# Side-chain variation in a nanobody against a carrier domain-containing protein

The nanobody (VHH) considered here covers a mostly helical surface of its target, a carrier domain-containing protein. Leucine, isoleucine and phenylalanine side chains form a hydrophobic patch on this surface, accompanied by several acidic and polar residues and a lysine on a neighbouring loop.

Target sequence: MSDILKKLQPIFQDIFEDDELLITAESNAATVEDWDSLAHITLIFAIEQEFEIKFALGELEAMKNVGDMVELMQTKLSE

Starting nanobody: DVQLVESGGGLVQPGGSLRLSCAASGRLSSDYHMGWFRQAPGKEREFIGAIQLSYGGLYYAVSEKGRFTISRDNSKNTLYLQMNSLRPEDTAVYYCAAMRLSRRGGWKLIIDYWGQGTLVTVSS

In silico complex, binder last:
């Protein structure tokens, strides 16, 4: 499990209110219960604030799962 | 105290366009996001998109696929939603909202202010 994915676990657990939730690279709104649009924007905003990164509109539209998110975050944090 | 007032809703034919406005009275701090939600009859309120007030970053729900555009006029303290290529399934009450992120007890999105809503009906 990548270091970024490990750091994402508590953020997801907080937002979904499930301390036992485990997110994988394949996780998305179809695989995680209660991942509606409000949860999604909360995740994006929390990640931007916690990691001090910014997502562009095209980047958000291209994400299919948490794995895509982690790859994008790796790129932004190395900049 | 902040009040949000939406306008621009109405009856429009499929394929048409509407521009919704949200006038904010009062001052929102830069840590807020402003955004649009909609609620179709019998359904949950659905997020459309938002703009960060601090730097203007935009976020849209994937389902919009470029039909809707959010913009802001800081000089008029007004948020806009331009809706193009409207479909009957876009029929809903559209709400403006002001929201911020809180870390008390974990990450939470707090919506401090809602507008009253403006009805958009897409029908021939």
């Amino acid at each position: 499990m990548s270091d970024i994915l490990k750091k994402l676990q508590p953020i997801f657990q907080d937002i979904f209110e499930d301390d036992e939730l485990l997110i994988t690279a394949e996780s998305n709104a179809a695989t995680v219960e209660d991942w509606d649009s409000l949860a999604h924007i909360t995740l994006i905003f929390a990640i931007e604030q916690e990691f001090e990164i910014k997502f562009a509109l095209g980047e958000l539209e291209a994400m299919k799962n948490v794995g895509d998110m982690v790859e994008l975050m790796q790129t932004k944090l190395s900049e | 105290d902040v009040q949000l007032v939406e306008s621009g809703g109405g009856l429009v034919q499929p394929g048409g366009s509407l521009r919704l406005s949200c006038a904010a009275s009062g001052r929102l701090s830069s840590d807020y996001h402003m955004g649009w939600f909609r609620q179709a009859p019998g359904k949950e309120r659905e997020f459309i998109g938002a703009i960060q007030l601090s730097y203007g970053g935009l976020y849209y729900a994937v389902s919009e696929k470029g039909r809707f555009t959010i913009s802001r006029d800081n000089s008029k303290n007004t948020l806009y939603l331009q809706m193009n290529s409207l479909r009957p399934e876009d029929t809903a009450v559209y709400y403006c909202a002001a929201m911020r992120l809180s870390r008390r007890g974990g990450w939470k999105l707090i919506i401090d202010y809602w507008g009253q809503g403006t009805l958009v009906t897409v029908s021939s």

Every structure and outcome described is a computational prediction, and none rests on measurement. Residues are numbered sequentially along each chain, without an antibody numbering scheme. All mutations are in the binder, and each design is built on and compared with the template, the best design up to that point.

## H33Y+L101F

His33 in CDR1 rests against target Phe45, while Leu101 in CDR3 touches target Phe45, Ala46 and Gln49. The H33Y+L101F design is predicted to bind less tightly than the template. It yields no reliable pose. Two enlarged side chains might crowd the same target ring, but this design cannot separate their effects.

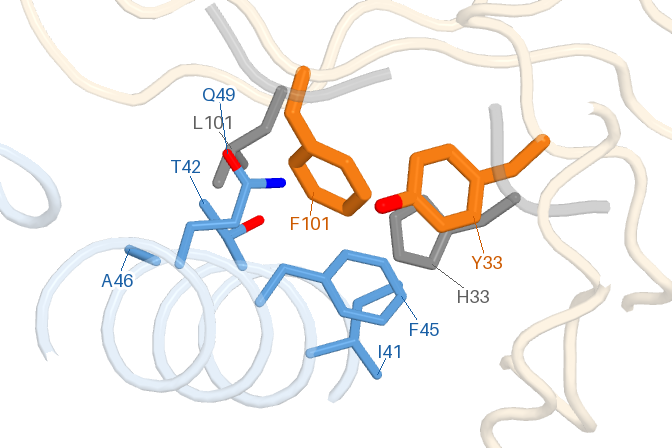
H33Y+L101F near target Phe45, Ala46 and Gln49, with old side chains in gray, new ones in orange and target residues in blue. In every panel, a dashed line is a polar contact in that particular model; only those that persist from model to model count as bonds in the text.

## R103S

Arg103 in CDR3 forms a salt bridge with target Glu50. When R103S is assessed against the template, its predicted binding is worse. The complex cannot be placed with confidence, but a short, neutral serine presumably gives up the favourable charge pair.

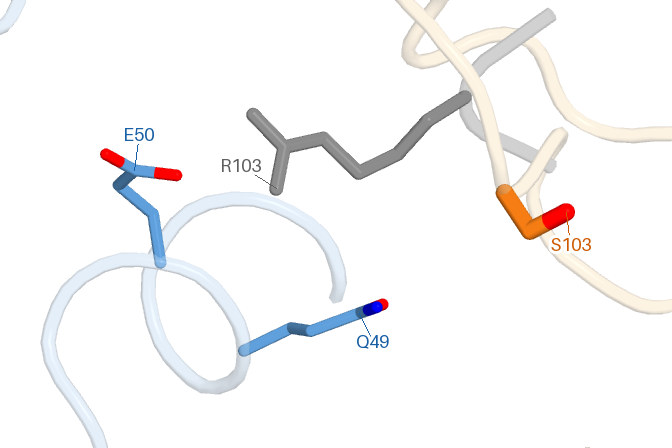
R103S beside target Gln49 and Glu50.

## Q52K

Gln52 in CDR2 has no persistent target contact in the template. Judged against that design, Q52K is expected to confer diminished binding. No dependable geometry is available to explain this, although repulsion from nearby target Lys54 is one possibility.

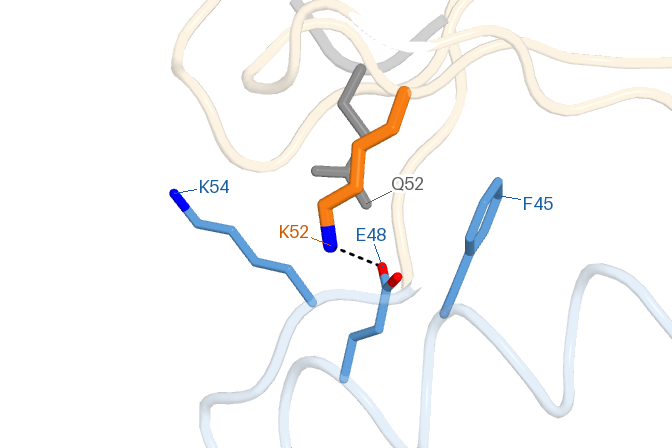
Q52K with target Phe45, Glu48 and Lys54.

## Y59R

Tyr59 in CDR2 lies against target Ile41, Ile44 and Leu60. Y59R is predicted to leave the nanobody a far poorer binder than the template. Its pose is uncertain, but a flexible, charged arginine probably suits these aliphatic side chains much less well than an aromatic ring does.

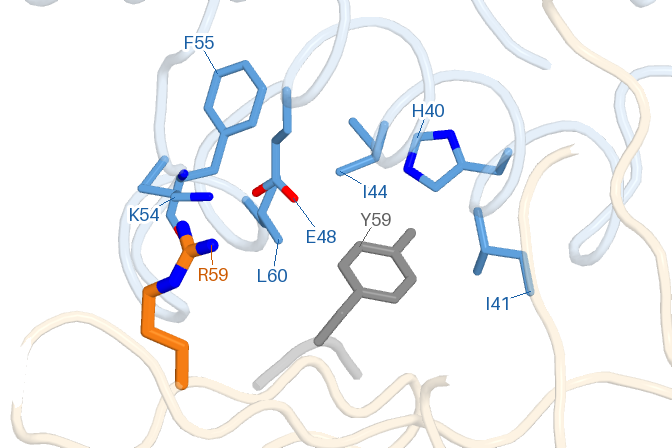
Y59R, with the variant laid onto the template's pose, near target Ile41, Ile44, Glu48, Lys54 and Leu60.

## W107Y

Trp107 in CDR3 contacts target Ile11, Ile15, Ala46, Gln49 and Glu50. The calculations suggest that W107Y makes the nanobody more potent at binding than the template. Tyrosine keeps the hydrophobic contacts, loses the one with target Gln49 and hydrogen bonds to target Glu50. In this background, the polar bond may outweigh the reduced ring surface. W107Y is carried forward.

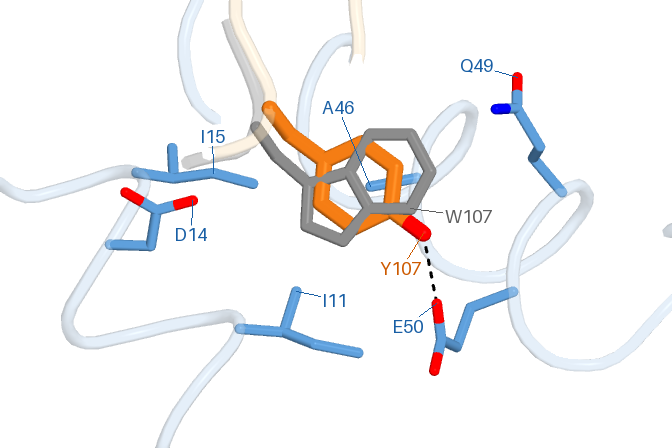
W107Y among target Ile11, Ile15, Ala46, Gln49 and Glu50.

## L109V

Leu109 in CDR3 sits against target Leu38, Thr42 and Phe45. Under L109V, predicted binding is severely impaired relative to the template. No trustworthy pose emerges. Valine is also hydrophobic, but it is shorter and branches nearer the backbone, so it may fail to reach across this patch.

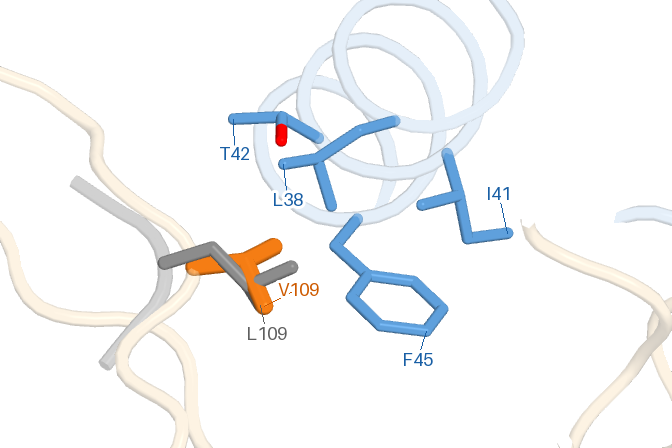
L109V facing target Leu38, Ile41, Thr42 and Phe45.

## H33Y

His33, the CDR1 neighbour of target Phe45, now changes alone. The H33Y design is predicted to bind more tightly than the template and is carried forward. Tyr33 touches the same phenylalanine, perhaps with better overlap from its larger ring. This points to L101F as the likelier liability in the earlier pair, although binder position 107 also differs between the two backgrounds.

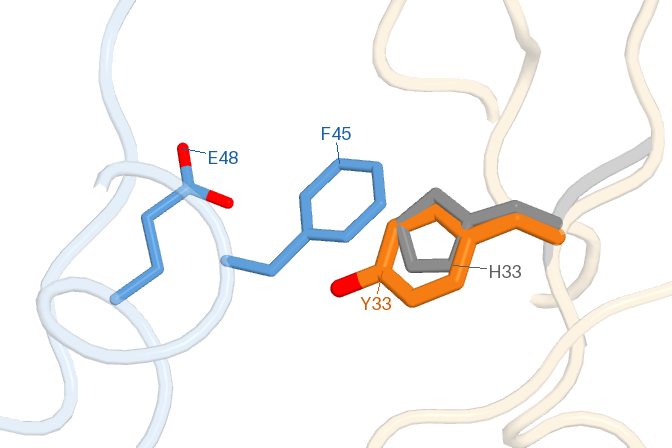
H33Y beside target Phe45 and Glu48.

## Y33H+L58I

Tyr33, on target Phe45, reverts to histidine, while Leu58 in CDR2, which only grazes target Leu57, becomes isoleucine. Set against the template, the design is judged far worse in computed binding. Both positions keep their partners, so the contacts explain little. Undoing H33Y probably contributes, but the share due to L58I is unknown.

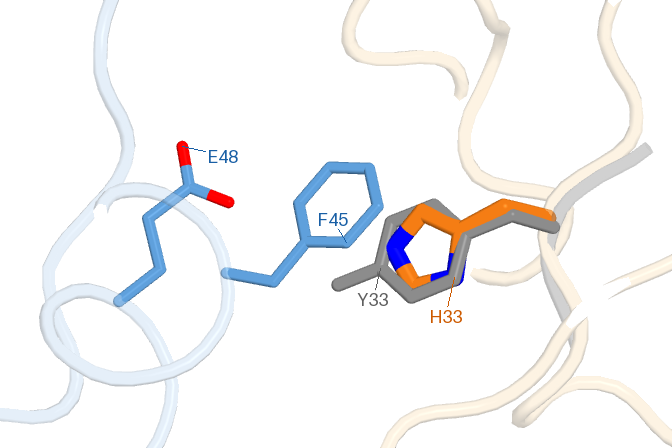
The Y33H mutation with target Phe45 and Glu48.

## Y55D+L101I

Tyr55 in CDR2 hydrogen bonds to target Glu48 and leans on target Lys54, and Leu101 covers target Phe45, Ala46 and Gln49. Judged against the template, Y55D+L101I confers improved predicted binding, and both mutations are retained.

Asp55 forms a salt bridge with target Lys54, while Ile101 keeps the partners of the leucine. Binder Gln52 and Tyr59 also gain hydrogen bonds to that lysine, and binder Tyr107 gains a backbone hydrogen bond to target Asp14. The polar network around the lysine is a plausible source of the improvement, but neither mutation is tested alone.

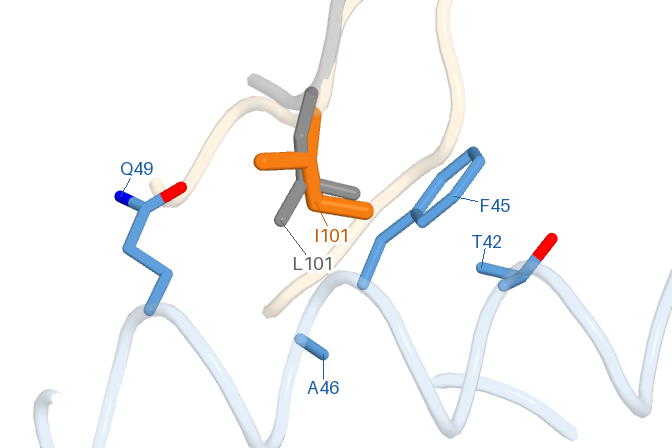
The L101I mutation against target Thr42, Phe45, Ala46 and Gln49.

## Y33W

Tyr33 meets target Phe45, and this design replaces its ring with an indole. Y33W is predicted to make the nanobody a much poorer binder than the template. Tryptophan still touches the phenylalanine, but binder Tyr59 loses target Ile44 and binder Leu109 loses target Phe45. The extra bulk appears to disturb neighbouring packing, suggesting that tyrosine is near the useful size limit here.

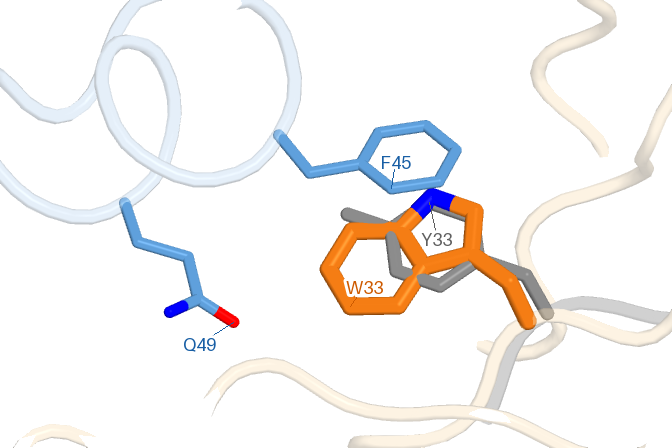
Y33W near target Phe45 and Gln49.

## Y59L

Tyr59 now lies against target Ile41, Ile44, Phe45, Glu48 and Leu60, and hydrogen bonds to target Glu48 and Lys54. Y59L is expected to render the nanobody far less potent at binding than the template. The bound arrangement is unresolved. Leucine offers neither a flat ring nor a hydroxyl, so hydrophobicity alone seems insufficient.

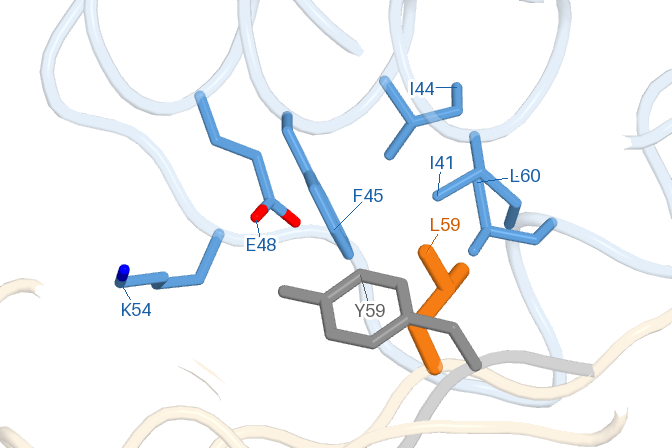
Y59L among target Ile41, Ile44, Phe45, Glu48, Lys54 and Leu60.

## I101N

Ile101 in CDR3 contacts target Phe45, Ala46 and Gln49. Modelled binding under I101N is greatly impaired compared with the template. Asparagine touches and hydrogen bonds to target Gln49 but leaves the two nonpolar partners, and binder Arg103 loses its salt bridge to target Glu50. Binder Phe47 gains a backbone hydrogen bond to target Ser37, and binder Tyr107 now rests on target Asp14. These additions apparently cannot repay the lost packing and charge pair.

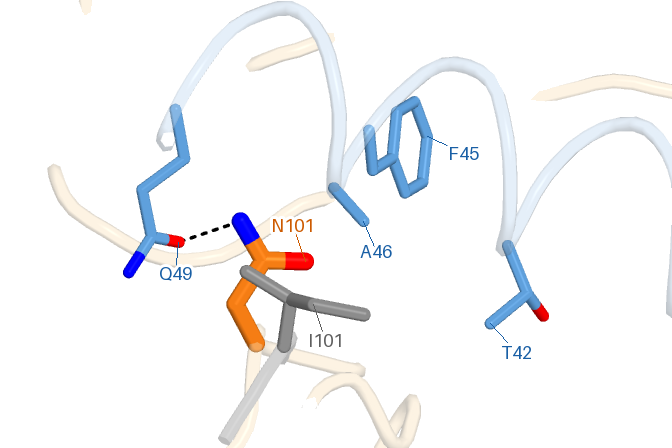
I101N beside target Thr42, Phe45, Ala46 and Gln49.

## Y59I+G106L

Tyr59 links the hydrophobic patch to target Glu48 and Lys54, whereas Gly106 in CDR3 merely brushes target Asp14. The Y59I+G106L design is predicted to bind far less tightly than the template, and its placement is uncertain. Losing the tyrosine could account for this, given the result with Y59L, but a side chain in place of glycine might also strain the loop.

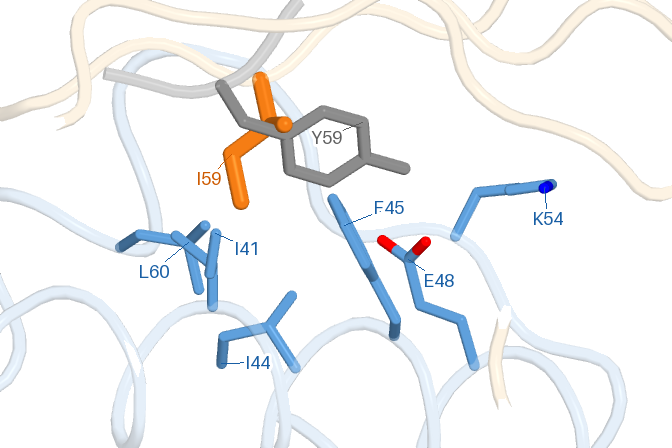
The Y59I mutation with target Ile41, Ile44, Phe45, Glu48, Lys54 and Leu60.

## I101V

Ile101, which spans target Phe45, Ala46 and Gln49, is shortened by one carbon. Compared with the template, I101V is rated worse in predicted binding. Valine retains only the phenylalanine contact. The penalty is smaller than with asparagine, consistent with a position that needs both nonpolar character and sufficient reach.

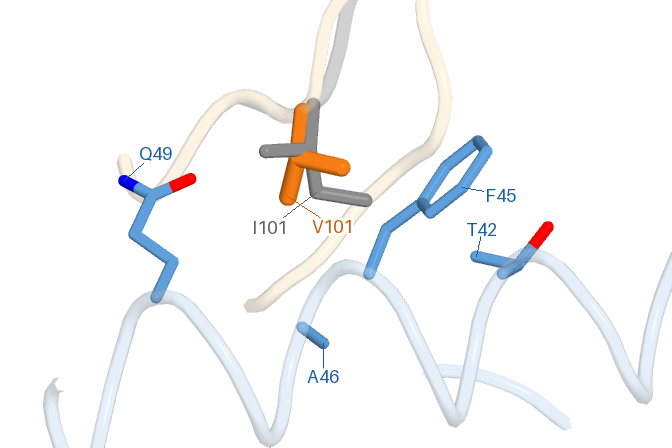
I101V facing target Thr42, Phe45, Ala46 and Gln49.

## Q52E+Y59N

In CDR2, Gln52 and Tyr59 both hydrogen bond to target Lys54, and the tyrosine also engages target Glu48 and the hydrophobic patch. Against the template, Q52E+Y59N confers sharply diminished computed binding. Glu52 forms a salt bridge with the lysine but approaches the like charge of target Glu48, and binder Asp55 loses its own bridge. Asn59 only skims target Leu57. The design seems to trade one charge pair for another while surrendering the ring's packing, though the cost cannot be divided between the mutations.

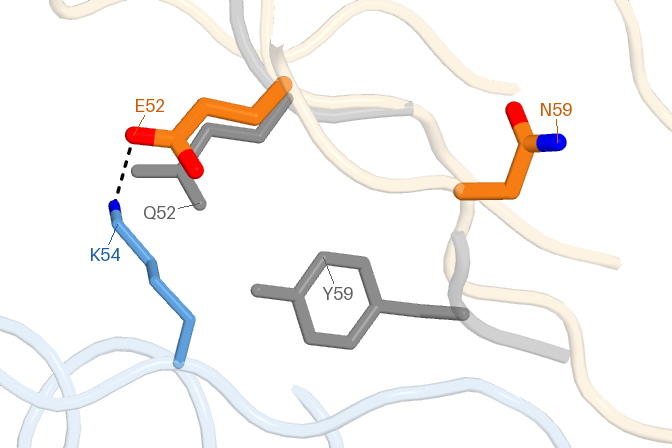
Q52E+Y59N near target Lys54, with the old binder laid onto the new pose.

## Y59F

This mutation keeps the ring of Tyr59 and removes the hydroxyl that bonds to target Glu48 and Lys54. Y59F is predicted to leave a far weaker binder than the template. Phenylalanine touches target Ile44, Phe45 and Glu48, but lacks the hydrogen bonds and no longer reaches target Ile41 or Leu60. In the binder framework, Glu44 comes close to the similarly charged target Asp36, and Phe47 gains a backbone hydrogen bond to target Ser37. The hydroxyl therefore seems to help position the ring as well as supplying polar bonds.

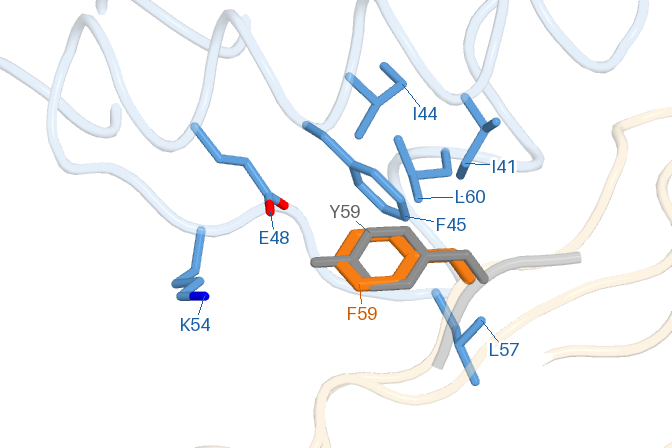
Y59F among target Ile41, Ile44, Phe45, Glu48, Lys54 and Leu60.

## Y107W

Tyr107 touches target Ile11, Ile15, Ala46 and Glu50, with a hydrogen bond to that glutamate and a backbone hydrogen bond to target Asp14. Restoring tryptophan is predicted to make the nanobody more potent at binding than the template, and Y107W is carried forward.

Trp107 gives up the bond to target Glu50, keeps the other contacts and adds packing against target Gln49. The preference is thus the reverse of the earlier one. Binder positions 33, 55 and 101 have changed in the meantime and may seat the loop in a way that favours the larger ring, although the contacts do not establish the cause.

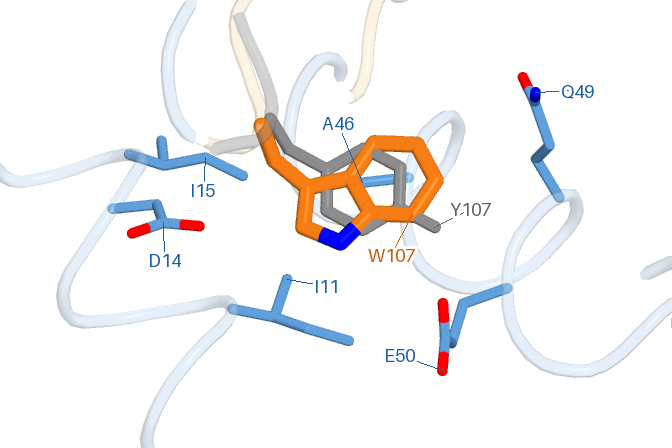
Y107W with target Ile11, Asp14, Ile15, Ala46, Gln49 and Glu50.

## Y59Q+G106D

Tyr59 combines hydrophobic packing with bonds to target Glu48 and Lys54, and Gly106 lies just within reach of target Asp14. Under Y59Q+G106D, expected binding is strongly impaired relative to the template. Gln59 touches target Ile41 and Phe45 and hydrogen bonds to target Glu48 and the backbone of target Phe55, but misses the lysine. Asp106 places a negative charge beside target Asp14, and binder Arg103 loses its bridge to target Glu50. Reduced packing and repulsion may both contribute.

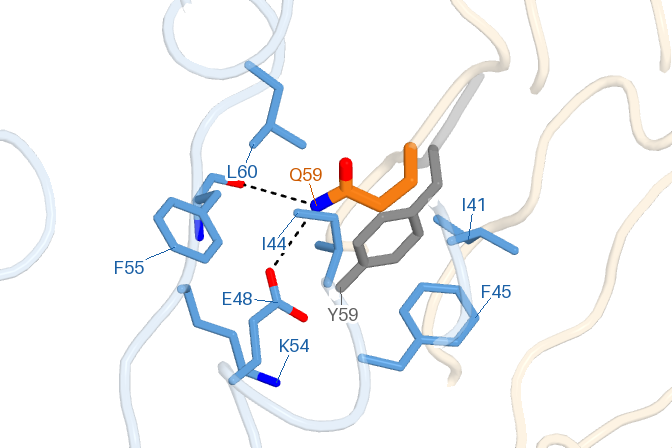
The Y59Q mutation near target Ile41, Phe45, Glu48, Lys54 and Phe55.

## D55E+L109W

Asp55 pairs with target Lys54, and Leu109 fits against target Leu38, Thr42 and Phe45. The D55E+L109W design is predicted to bind much less tightly than the template. Glu55 finds no stable partner, while Trp109 contacts target Leu38, Ile41 and Thr42 and hydrogen bonds to the threonine.

Elsewhere, binder Val62 and Trp107 gain contacts with target His40 and Phe45, respectively, but binder Phe37, Gln52 and Tyr59 lose theirs with target Leu38, Lys54 and Phe45. Such scattered changes suggest that the interface shifts to accommodate one or both larger side chains.

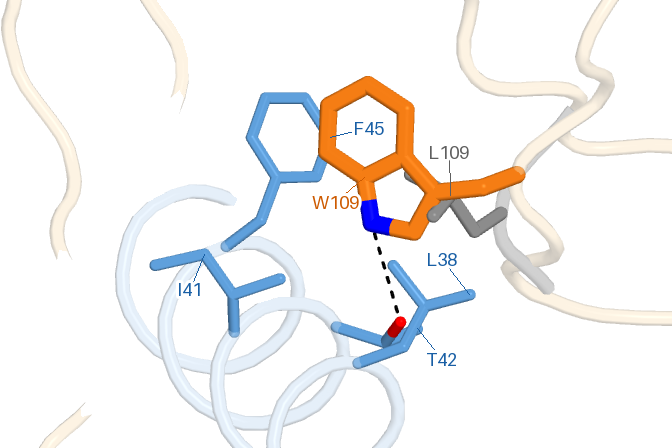
The L109W mutation against target Leu38, Ile41, Thr42 and Phe45.

## H33Y+Y55D+L101I

The best design overall is the template produced by Y107W. Because that mutation restores the original tryptophan, the design differs from the start only by H33Y+Y55D+L101I. Its predicted binding is far better than that of the starting nanobody, and its interface is modelled with confidence.

Final nanobody: DVQLVESGGGLVQPGGSLRLSCAASGRLSSDYYMGWFRQAPGKEREFIGAIQLSDGGLYYAVSEKGRFTISRDNSKNTLYLQMNSLRPEDTAVYYCAAMRISRRGGWKLIIDYWGQGTLVTVSS

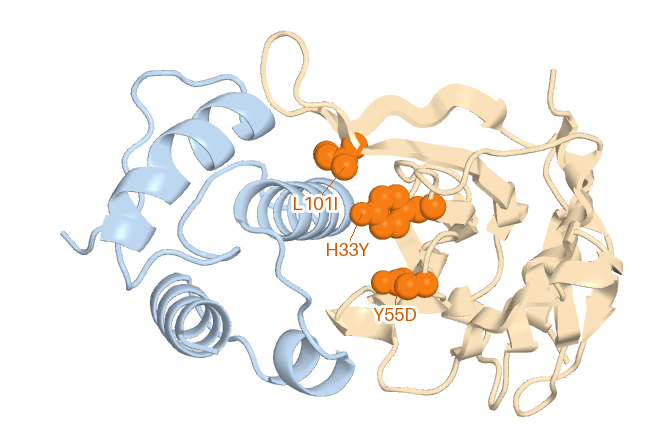
The whole final complex, with the target in pale blue, the binder in pale orange and the side chains changed by H33Y+Y55D+L101I as orange spheres.

## What the target asks of a binder

The predictions favour closely sized side chains around target Phe45, supplied by binder Tyr33, Tyr59, Ile101 and Leu109. Tyrosine is preferred to histidine or tryptophan at position 33, isoleucine to valine or asparagine at 101, and leucine to valine at 109. Position 59 appears to need both ring and hydroxyl, since every design that replaces its tyrosine fares far worse. Binder framework residues Phe37, Phe47 and Tyr60 extend the packing over target Ser37, Leu38, Ile41 and Leu57, but are never varied.

Around this core, the favoured arrangement matches the target's charges. Target Lys54 receives a salt bridge from binder Asp55 and hydrogen bonds from binder Gln52 and Tyr59, while target Glu50 pairs with binder Arg103. Binder position 107 lays an aromatic ring over target Ile11, Ile15 and Ala46, with the choice between tyrosine and tryptophan depending on the rest of the sequence.

The predictions discourage shortening the binder's aliphatic contacts, removing Arg103 or placing lysine at position 52. With less certainty, because the evidence comes from paired mutations, they also discourage bulky aromatics at 101 and 109, a longer acid at 55, and acids at 52 or 106, where they approach target Glu48 and Asp14.